Shaping a nanobody against a bacterial toxin 47 domain

The chemical problem at this site is to cover a greasy patch while satisfying the polar groups around it. The target is a bacterial toxin 47 domain-containing protein from Gammaproteobacteria. Leucines from a helix and aromatic rings from nearby strands form the patch, and charged side chains and glycine-rich loops border it. All structures and binding changes described here are computed, and none has been measured.

Target sequence: MYLSENSNSKIDGVINETLSGKKNFTSSTTLTSDEALAAGLKFLGAGYKEIGKPGSGVYHSADGTKEFRIDSGSIGGAHAPGVPHVHFGVKNPETGKYISNNHVPYED

Starting nanobody: QVQLVESGGGLVQAGGSLRLSCAASGFASPLFGTYWYRQAPGKEREWVAAIIGVNGGLEYADSVKGRFTISRDNAKNTVYLQMNSLKPEDTAVYYCYVISARHYWGQGTQVTVSA

The two are predicted to dock like this:
């Protein structure tokens, strides 16, 4: 997948804010669907795996410290916003708790 | 527009074989997972098989291991489910399911296995 320099800058920005961020926040960057998937792949790195039941949409990096999540219920939910989004997380590998949990809106 | 189109279902006698196809188009890349599910009348939808991750790791439900094979033809953007040694309990509507930017379900194809 080829992406523009502007797209790559947005992707790196989302990754960097996630790595330095706080427990729960929402990115001010809105990605396209292609950018969100590219960002997820870059964030997870090689050897990522799906966690939980097949079809969960929850993916962890090989070392278990990074999480990319595509929720089936995050679109059109009863709570605002109704905008689709993906999640980027950094987890404490010993406790499983989020150090950072970034909610990133995307558009089709 | 995003589309998942299943085909290949039908009526078959026990011990027979069918090959299901799921043609995918319009998806953002990459696909994080591709799956087959099935639902028999009055039962909950259940997972059958999956291709997950970069290496295309294959996973199967215990009830179908050794009888069903999932595969993918990347040139055709099509996922297959080869079903051998079919049993009446395999009777169900089979659904293609894909995780891309969102979670997508196909409309399903009926498989009926008679004794």
């Amino acid at each position: 997948m080829y992406l523009s320099e502007n797209s790559n800058s947005k992707i790196d920005g989302v990754i960097n804010e996630t790595l330095s961020g706080k427990k729960n926040f929402t990115s001010s960057t809105t990605l396209t669907s292609d950018e969100a998937l590219a960002a997820g792949l870059k964030f997870l790195g090689a050897g990522y795996k799906e966690i939980g039941k097949p079809g969960s949409g929850v993916y962890h990096s090989a070392d278990g410290t990074k999480e990319f999540r595509i929720d089936s219920g995050s679109i059109g939910g009863a709570h605002a916003p109704g905008v689709p989004h993906v999640h980027f997380g950094v987890k404490n590998p010993e406790t499983g708790k989020y150090i950072s949990n970034n909610h990133v809106p995307y558009e089709d | 527009q995003v589309q998942l189109v299943e085909s290949g279902g039908g009526l078959v006698q026990a011990g027979g074989s069918l090959r299901l196809s799921c043609a995918a188009s319009g998806f953002a890349s990459p696909l994080f997972g591709t799956y087959w599910y099935r639902q028999a009348p009055g039962k909950e939808r259940e997972w059958v098989a999956a291709i997950i991750g970069v290496n295309g790791g294959l996973e199967y439900a215990d009830s179908v291991k050794g009888r069903f094979t999932i595969s993918r033809d990347n040139a055709k953007n099509t996922v297959y489910l080869q079903m051998n040694s079919l049993k009446p309990e395999d009777t169900a509507v089979y659904y293609c399911y894909v995780i891309s930017a969102r979670h997508y379900w196909g409309q399903g194809t009926q498989v009926t296995v008679s004794a």

Residues are numbered sequentially along each chain, without an antibody numbering scheme. At the start, the binder's F32 in CDR1 lies among target L37, L41, Y48, Y59, F68 and I70. Binder Y35 hydrogen-bonds to target E50, which I52 in CDR2 also touches, while A101 in CDR3 meets target S33 and Y106. Each variant is built on the best design so far and compared with it.

G53P, in CDR2, is predicted to bind more weakly. The glycine only grazes target Y48, and the proline makes no lasting contact, while binder A28 and P30 lose touch with the target helix. Proline restricts the backbone and removes its amide hydrogen, which may not suit this loop.

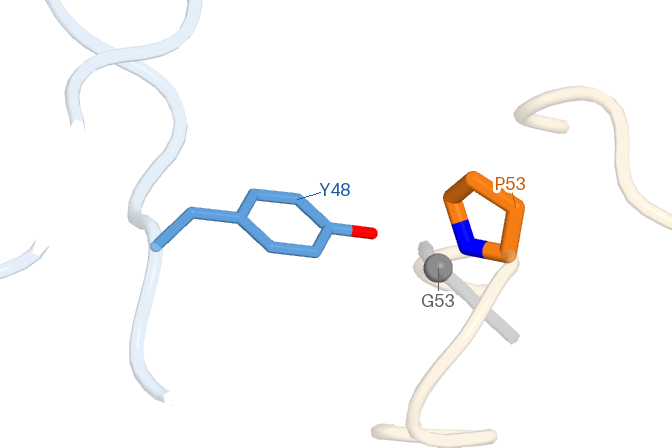
G53P near target Y48, with the old binder laid onto the new pose; close-ups show old side chains in gray, new ones in orange and target residues in blue. Throughout, dashed lines are the polar contacts of just the one model drawn; a bond that most other predictions lack is treated as absent in the text.

With Y35D, the modelled interface deteriorates sharply, and the binder can no longer be placed reliably. The CDR1 tyrosine had hydrogen-bonded to target E50 and rested against P54 and G55. Aspartate offers neither its reach nor its ring, and would probably bring a negative charge uncomfortably near the glutamate.

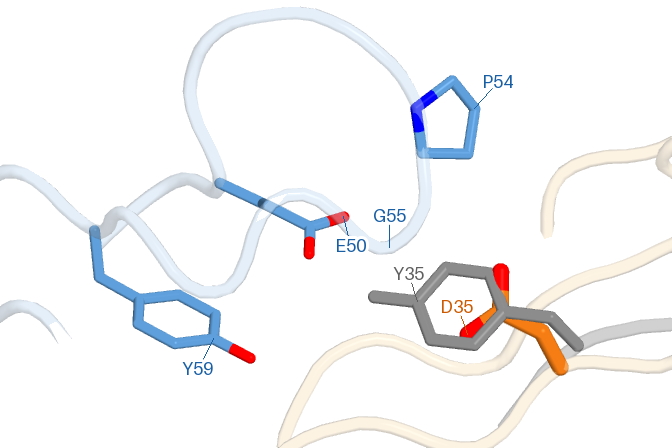
Y35D with target E50, P54, G55 and Y59.

F32L/I52Y/A101I is expected to enhance affinity. Leucine keeps most of the phenylalanine's hydrophobic partners, and the backbones of binder L32 and G53 now hydrogen-bond to target Y48. The new Y52 hydrogen-bonds to target E50 and reaches Y59, which also gains a bond from binder Y35. I101 gives up alanine's backbone bond to target Y106 but extends to A36 and L37 on the helix. Fuller packing and new polar bonds plausibly contribute, though this variant cannot divide the credit. All three replacements are carried forward.

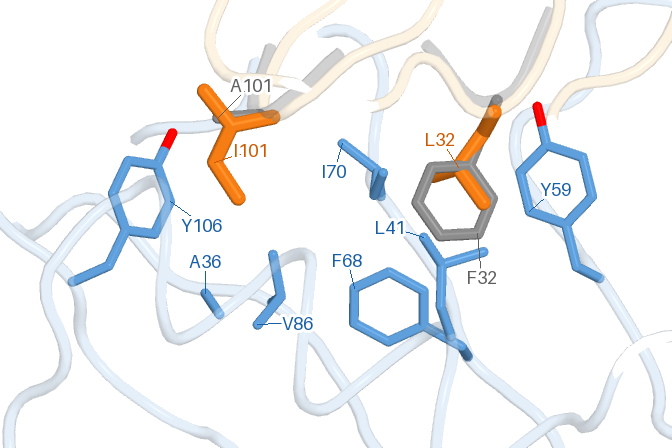
F32L and A101I with target A36, L41, Y59, F68, I70, V86 and Y106.

The modelled interface improves with I99R, in CDR3. The isoleucine lay against target G55 and Y59, whereas arginine merely brushes these and target G57 and I70, so its own contacts do not explain the gain. Elsewhere, binder S29 bonds to target D34, Y52 reaches target K49, and binder N55 pairs with the backbone of target G47, although Y35 leaves target P54 and G55. R99 joins the best design so far.

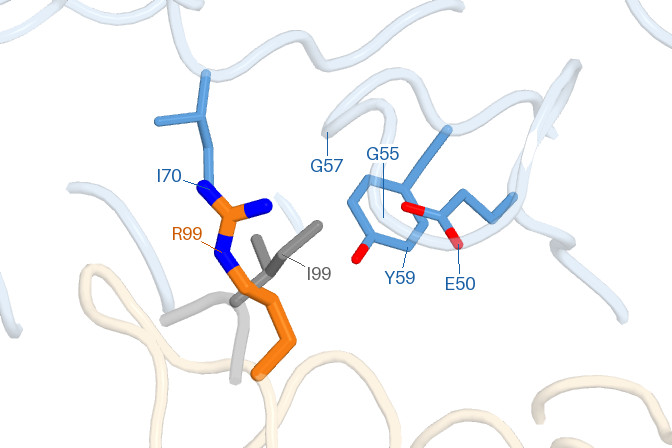
I99R with target E50, G55, G57, Y59 and I70.

Y52F/L58E/R99Y is predicted to bind far more weakly, with no dependable docking arrangement. Y52 had spread across target Y48, K49, E50 and Y59, while L58 in CDR2 had no stable partner and R99 only light contacts. Losing the hydroxyl at 52, adding an acid at 58 or exchanging a flexible cation for a ring at 99 could each be responsible.

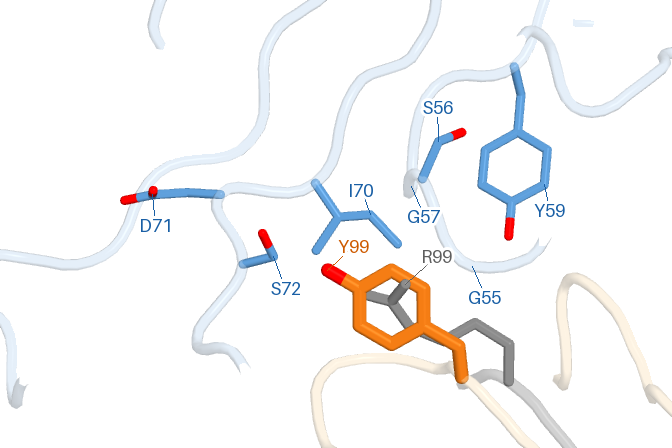
R99Y with target G55, S56, G57, Y59, I70, D71 and S72.

A28T/P30L/G57T is expected to reduce affinity. In CDR1, T28 meets target M1 more fully than alanine did, but L30 loses the proline's contacts with target M1 and L41. In CDR2, T57 skims target K49 where glycine had bonded to the backbone of Y48. The bond from binder S29 to target D34 also goes, and that to Y48 passes from binder L32 to L31, suggesting that CDR1 sits differently without its proline.

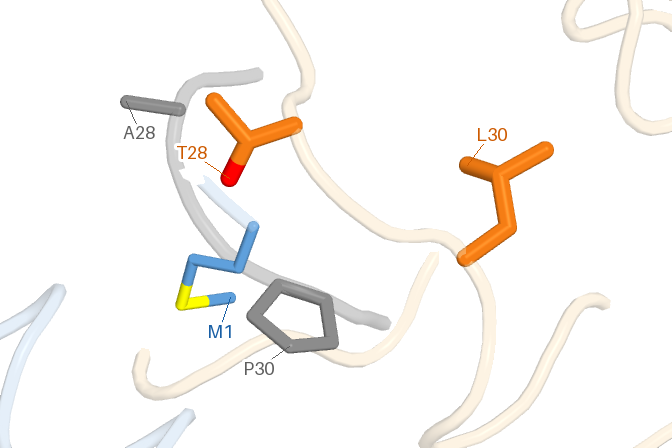
P30L and A28T near target M1, with the old binder laid onto the new pose.

G57S leaves predicted binding essentially unchanged. The serine leans on target K49, but the backbone bonds from binder G57 to target Y48 and from binder N55 to target G47 disappear. Binder Y37 and Y97 pick up target I75, so gains and losses may simply balance. The glycine stays.

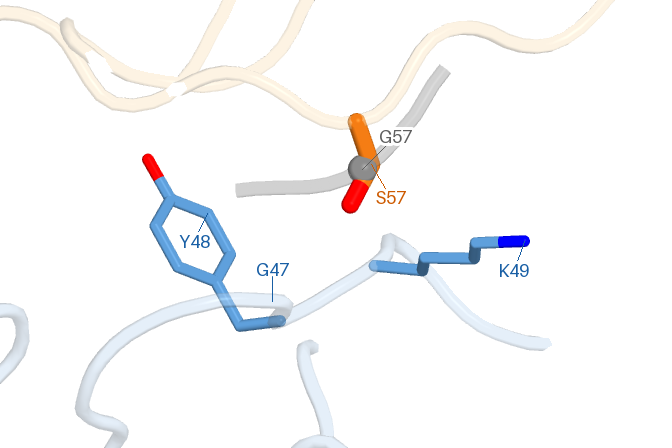
G57S beside target G47, Y48 and K49.

G57Y is likewise expected to make little difference to affinity. The ring lies against target K49, the same backbone bonds go, and binder E59 loses its own contact with that lysine. Since serine and tyrosine fare alike, position 57 seems to have room to spare. This replacement is not retained either.

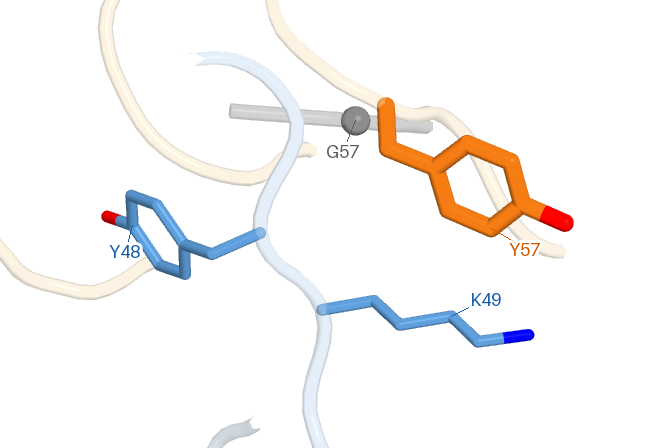
G57Y beside target Y48 and K49.

For S29H/L32W/I101G, the modelled interface deteriorates severely, leaving no trustworthy complex to inspect. Previously, S29 bonded to target D34, L32 sat among target L37, L41, Y59 and F68, and I101 covered target S33, L37 and Y106. Tryptophan may crowd the hydrophobic patch while glycine uncovers its neighbouring surface, but the effects cannot be separated.

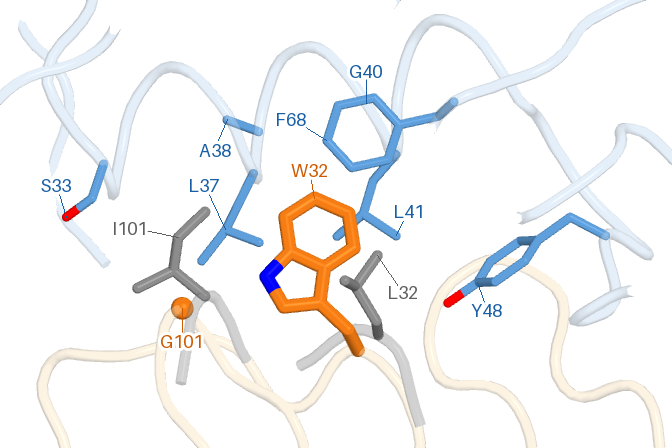
L32W and I101G with target S33, L37, A38, G40, L41, Y48 and F68, the variant laid onto the earlier design's pose.

A28M/Y35N/I101M is predicted to bind more weakly, and the binder settles in a different position. M101 keeps the isoleucine's partners and adds target I70 and V86, while M28 finds no regular partner. N35 only grazes target P54, losing the tyrosine's bonds to target E50 and Y59, and the polar bonds from binder S29 and L32 go too. The short side chain at 35 is a reasonable suspect, given the result with aspartate.

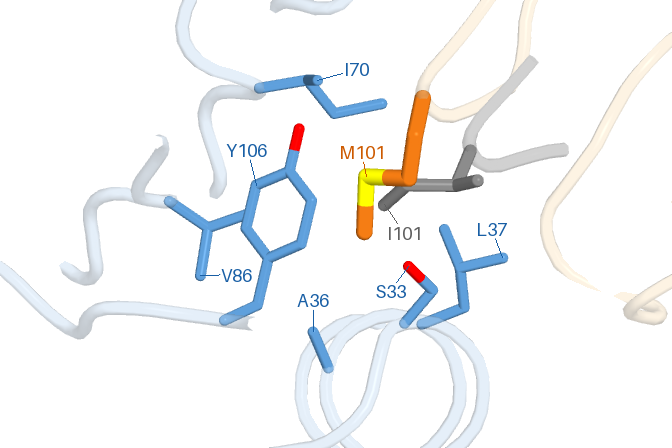
I101M with target S33, A36, L37, I70, V86 and Y106.

P30F/Y52L/R99H is expected to reduce affinity greatly, and no convincing binding mode emerges. It removes the proline that touched target M1 and L41, the tyrosine spanning target Y48 to E50 and Y59, and the lightly engaged arginine. All three CDRs change at once, so the cause remains open.

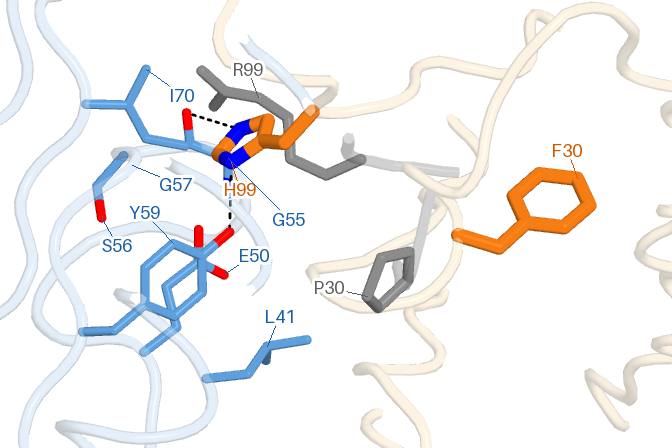
R99H and P30F with target L41, E50, G55, S56, G57, Y59 and I70.

Y52I, which restores the starting residue, is predicted to bind more weakly. Isoleucine keeps target Y48 but lets go of K49, E50 and Y59, and the bonds from binder S29 and N55 are lost. This single replacement shows that the tyrosine contributes in the current design, probably because its broad ring can bridge the target's loop and adjacent strand.

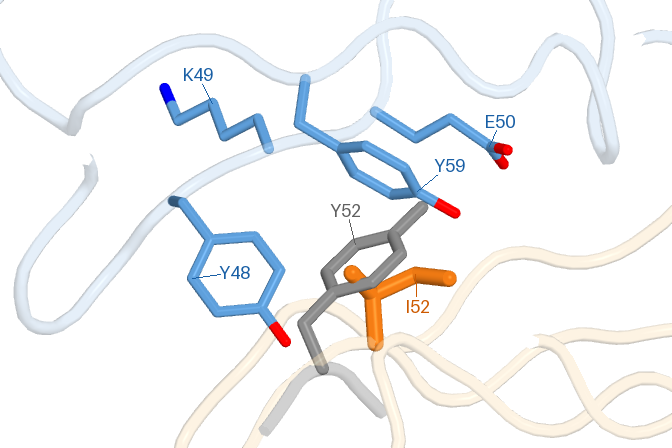
Y52I with target Y48, K49, E50 and Y59.

With Y52S, the modelled interface deteriorates markedly. Serine holds none of the tyrosine's contacts, and binder Y35 loses its bond to target Y59. A hydroxyl on a short side chain is evidently no substitute. The decline from tyrosine through isoleucine to serine suggests that reach and surface area matter here.

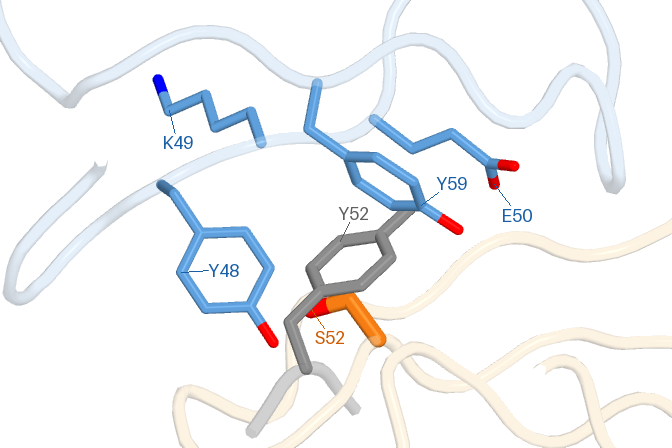
Y52S with target Y48, K49, E50 and Y59.

L31I/V54G/G57V is predicted to bind more tightly. I31 in CDR1 skims target L41 and Y48 just as leucine did, and position 54 in CDR2 has no persistent contact before or after. V57 rests against target G47 and K49, while the backbone bonds from binder G57 and N55 are lost. Valine may suit the aliphatic stem of the lysine, or G54 may relax the loop, but neither is isolated. This becomes the best design so far.

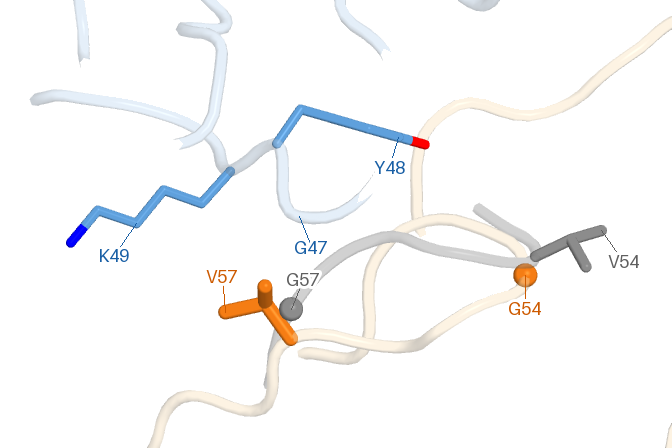
G57V and V54G near target G47, Y48 and K49.

A large loss of affinity is expected for S29A/L32Y/R99Q, whose placement on the target is uncertain. Alanine cannot make the serine's bond to target D34, and glutamine removes the charge at 99. Tyrosine at 32 would bring a larger, polar-tipped side chain to where leucine met target L37, Y59, F68 and I70. Any of these might contribute.

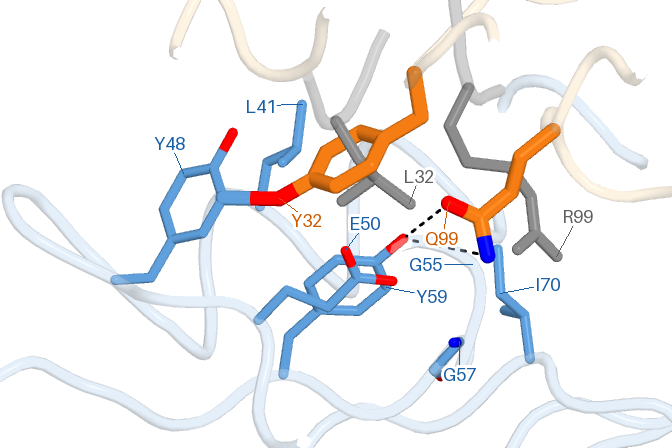
L32Y and R99Q with target L41, Y48, E50, G55, G57, Y59 and I70.

L32G on its own is predicted to weaken binding. Glycine leaves the hydrophobic patch and only brushes target E50 and Y59. The binder moves, with I31 taking up target L41 and the backbone bond to Y48, while S29 and P30 lose their partners. That partial substitution may soften the loss, but the patch appears to need a nonpolar side chain from position 32.

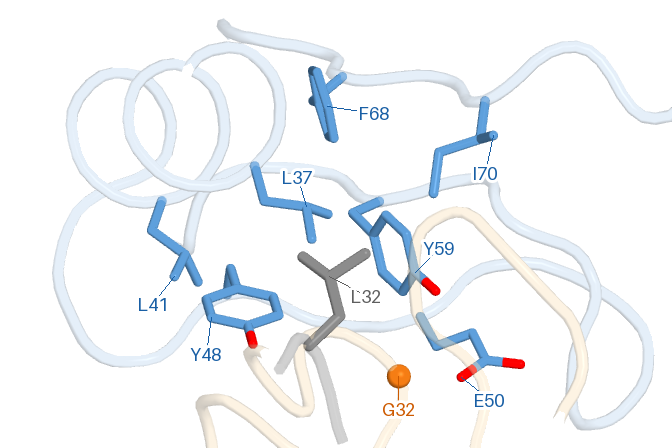
L32G with target L37, L41, Y48, E50, Y59, F68 and I70.

L32K/N55R/R99I makes the modelled interface deteriorate drastically, with no credible pose remaining. N55 in CDR2 had only grazed target A46, and isoleucine at 99 was compatible with docking in earlier designs. The likeliest difficulty, though untested alone, is lysine at 32, which would have to bury a charge among target L37, F68 and I70.

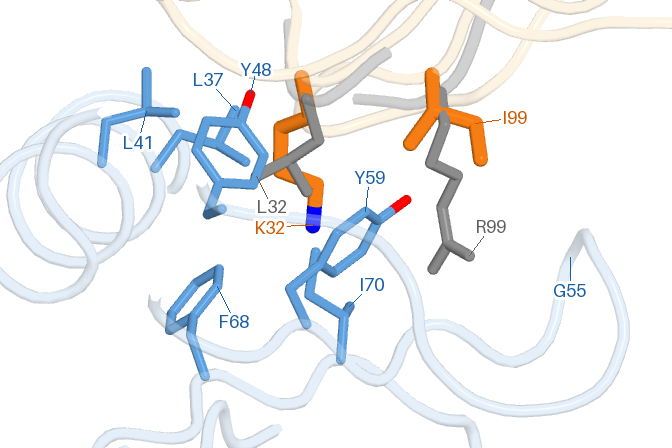
L32K and R99I with target L37, L41, Y48, G55, Y59, F68 and I70, the variant laid onto the earlier design's pose.

S100T, in CDR3, has no appreciable effect on predicted affinity. Both side chains just skirt target L37 and I70, so the added methyl group seems to find little to cover. Binder N55 sits more closely against target A46, without evident benefit, and the serine stays.

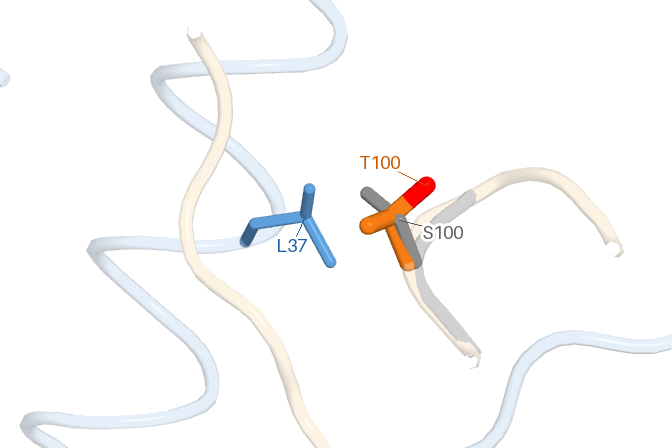
S100T near target L37.

L32F/Y35W/S100G is predicted to bind much more weakly. F32 keeps the leucine's contacts and adds target L41, L44 and Y48, while G100 is as peripheral as serine. W35 still touches target E50 but lacks the tyrosine's bonds to E50 and Y59, and binder Y52 also loses target Y59. Since phenylalanine was accommodated at the start, suspicion falls on the disrupted polar network, though it is not isolated. Wider hydrophobic contact does not rescue this variant.

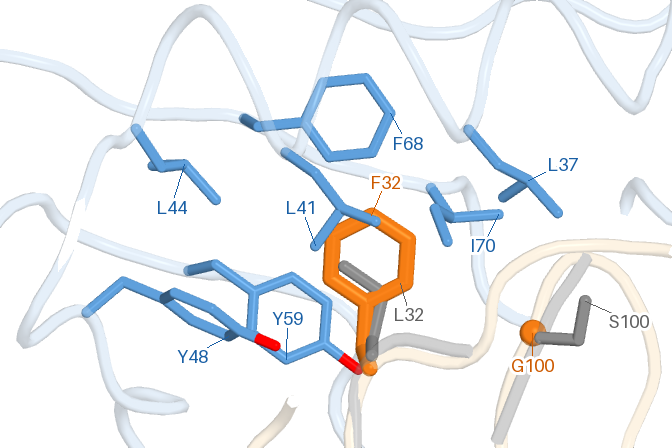
L32F and S100G with target L37, L41, L44, Y48, Y59, F68 and I70.

The best design overall carries L31I/F32L/I52Y/V54G/G57V/I99R/A101I. Its interface is modelled with confidence, and it is predicted to bind far more tightly than the starting nanobody.

Final nanobody: QVQLVESGGGLVQAGGSLRLSCAASGFASPILGTYWYRQAPGKEREWVAAIYGGNGVLEYADSVKGRFTISRDNAKNTVYLQMNSLKPEDTAVYYCYVRSIRHYWGQGTQVTVSA

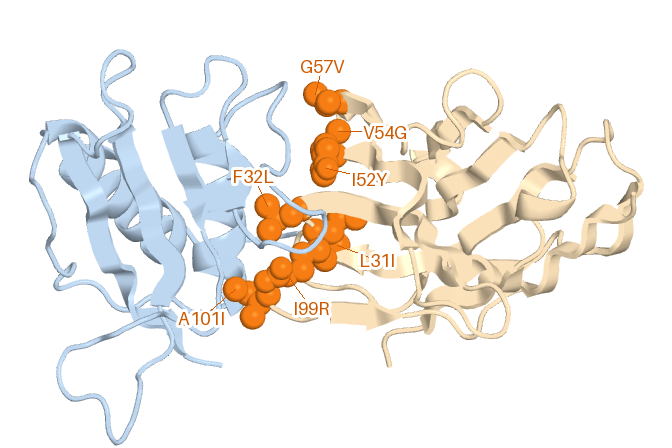
The final complex, with the target in pale blue, the binder in pale orange and side chains that differ from the start as orange spheres.

The predictions favor a binder that covers the hydrophobic patch with medium-sized aliphatic side chains. Leucine at 32 meets target L37, Y59, F68 and I70, and isoleucine at 101 meets target S33, L37, I70 and Y106, although the latter's contribution is never isolated. Beside the patch, they favor tyrosines at 35 and 52, the first hydrogen-bonding to target E50 and Y59, the second spreading across target Y48, K49, E50 and Y59. The binder backbone at 32 and 53 bonds to target Y48. Binder S29 and P30 hold the edge at target D34, M1 and L37, while framework W47 rests on target P54.

Arginine is preferred over isoleucine at 99, for reasons its light contacts leave unclear. Position 57 accepts varied side chains against target K49, with valine in the best combination, and 100 accepts serine or threonine. The clearest things to avoid are aspartate at 35, isoleucine or serine at 52, proline at 53 and glycine at 32. Tryptophan, tyrosine and lysine at 32 also warrant caution, though their poor predictions all come in combination with other replacements.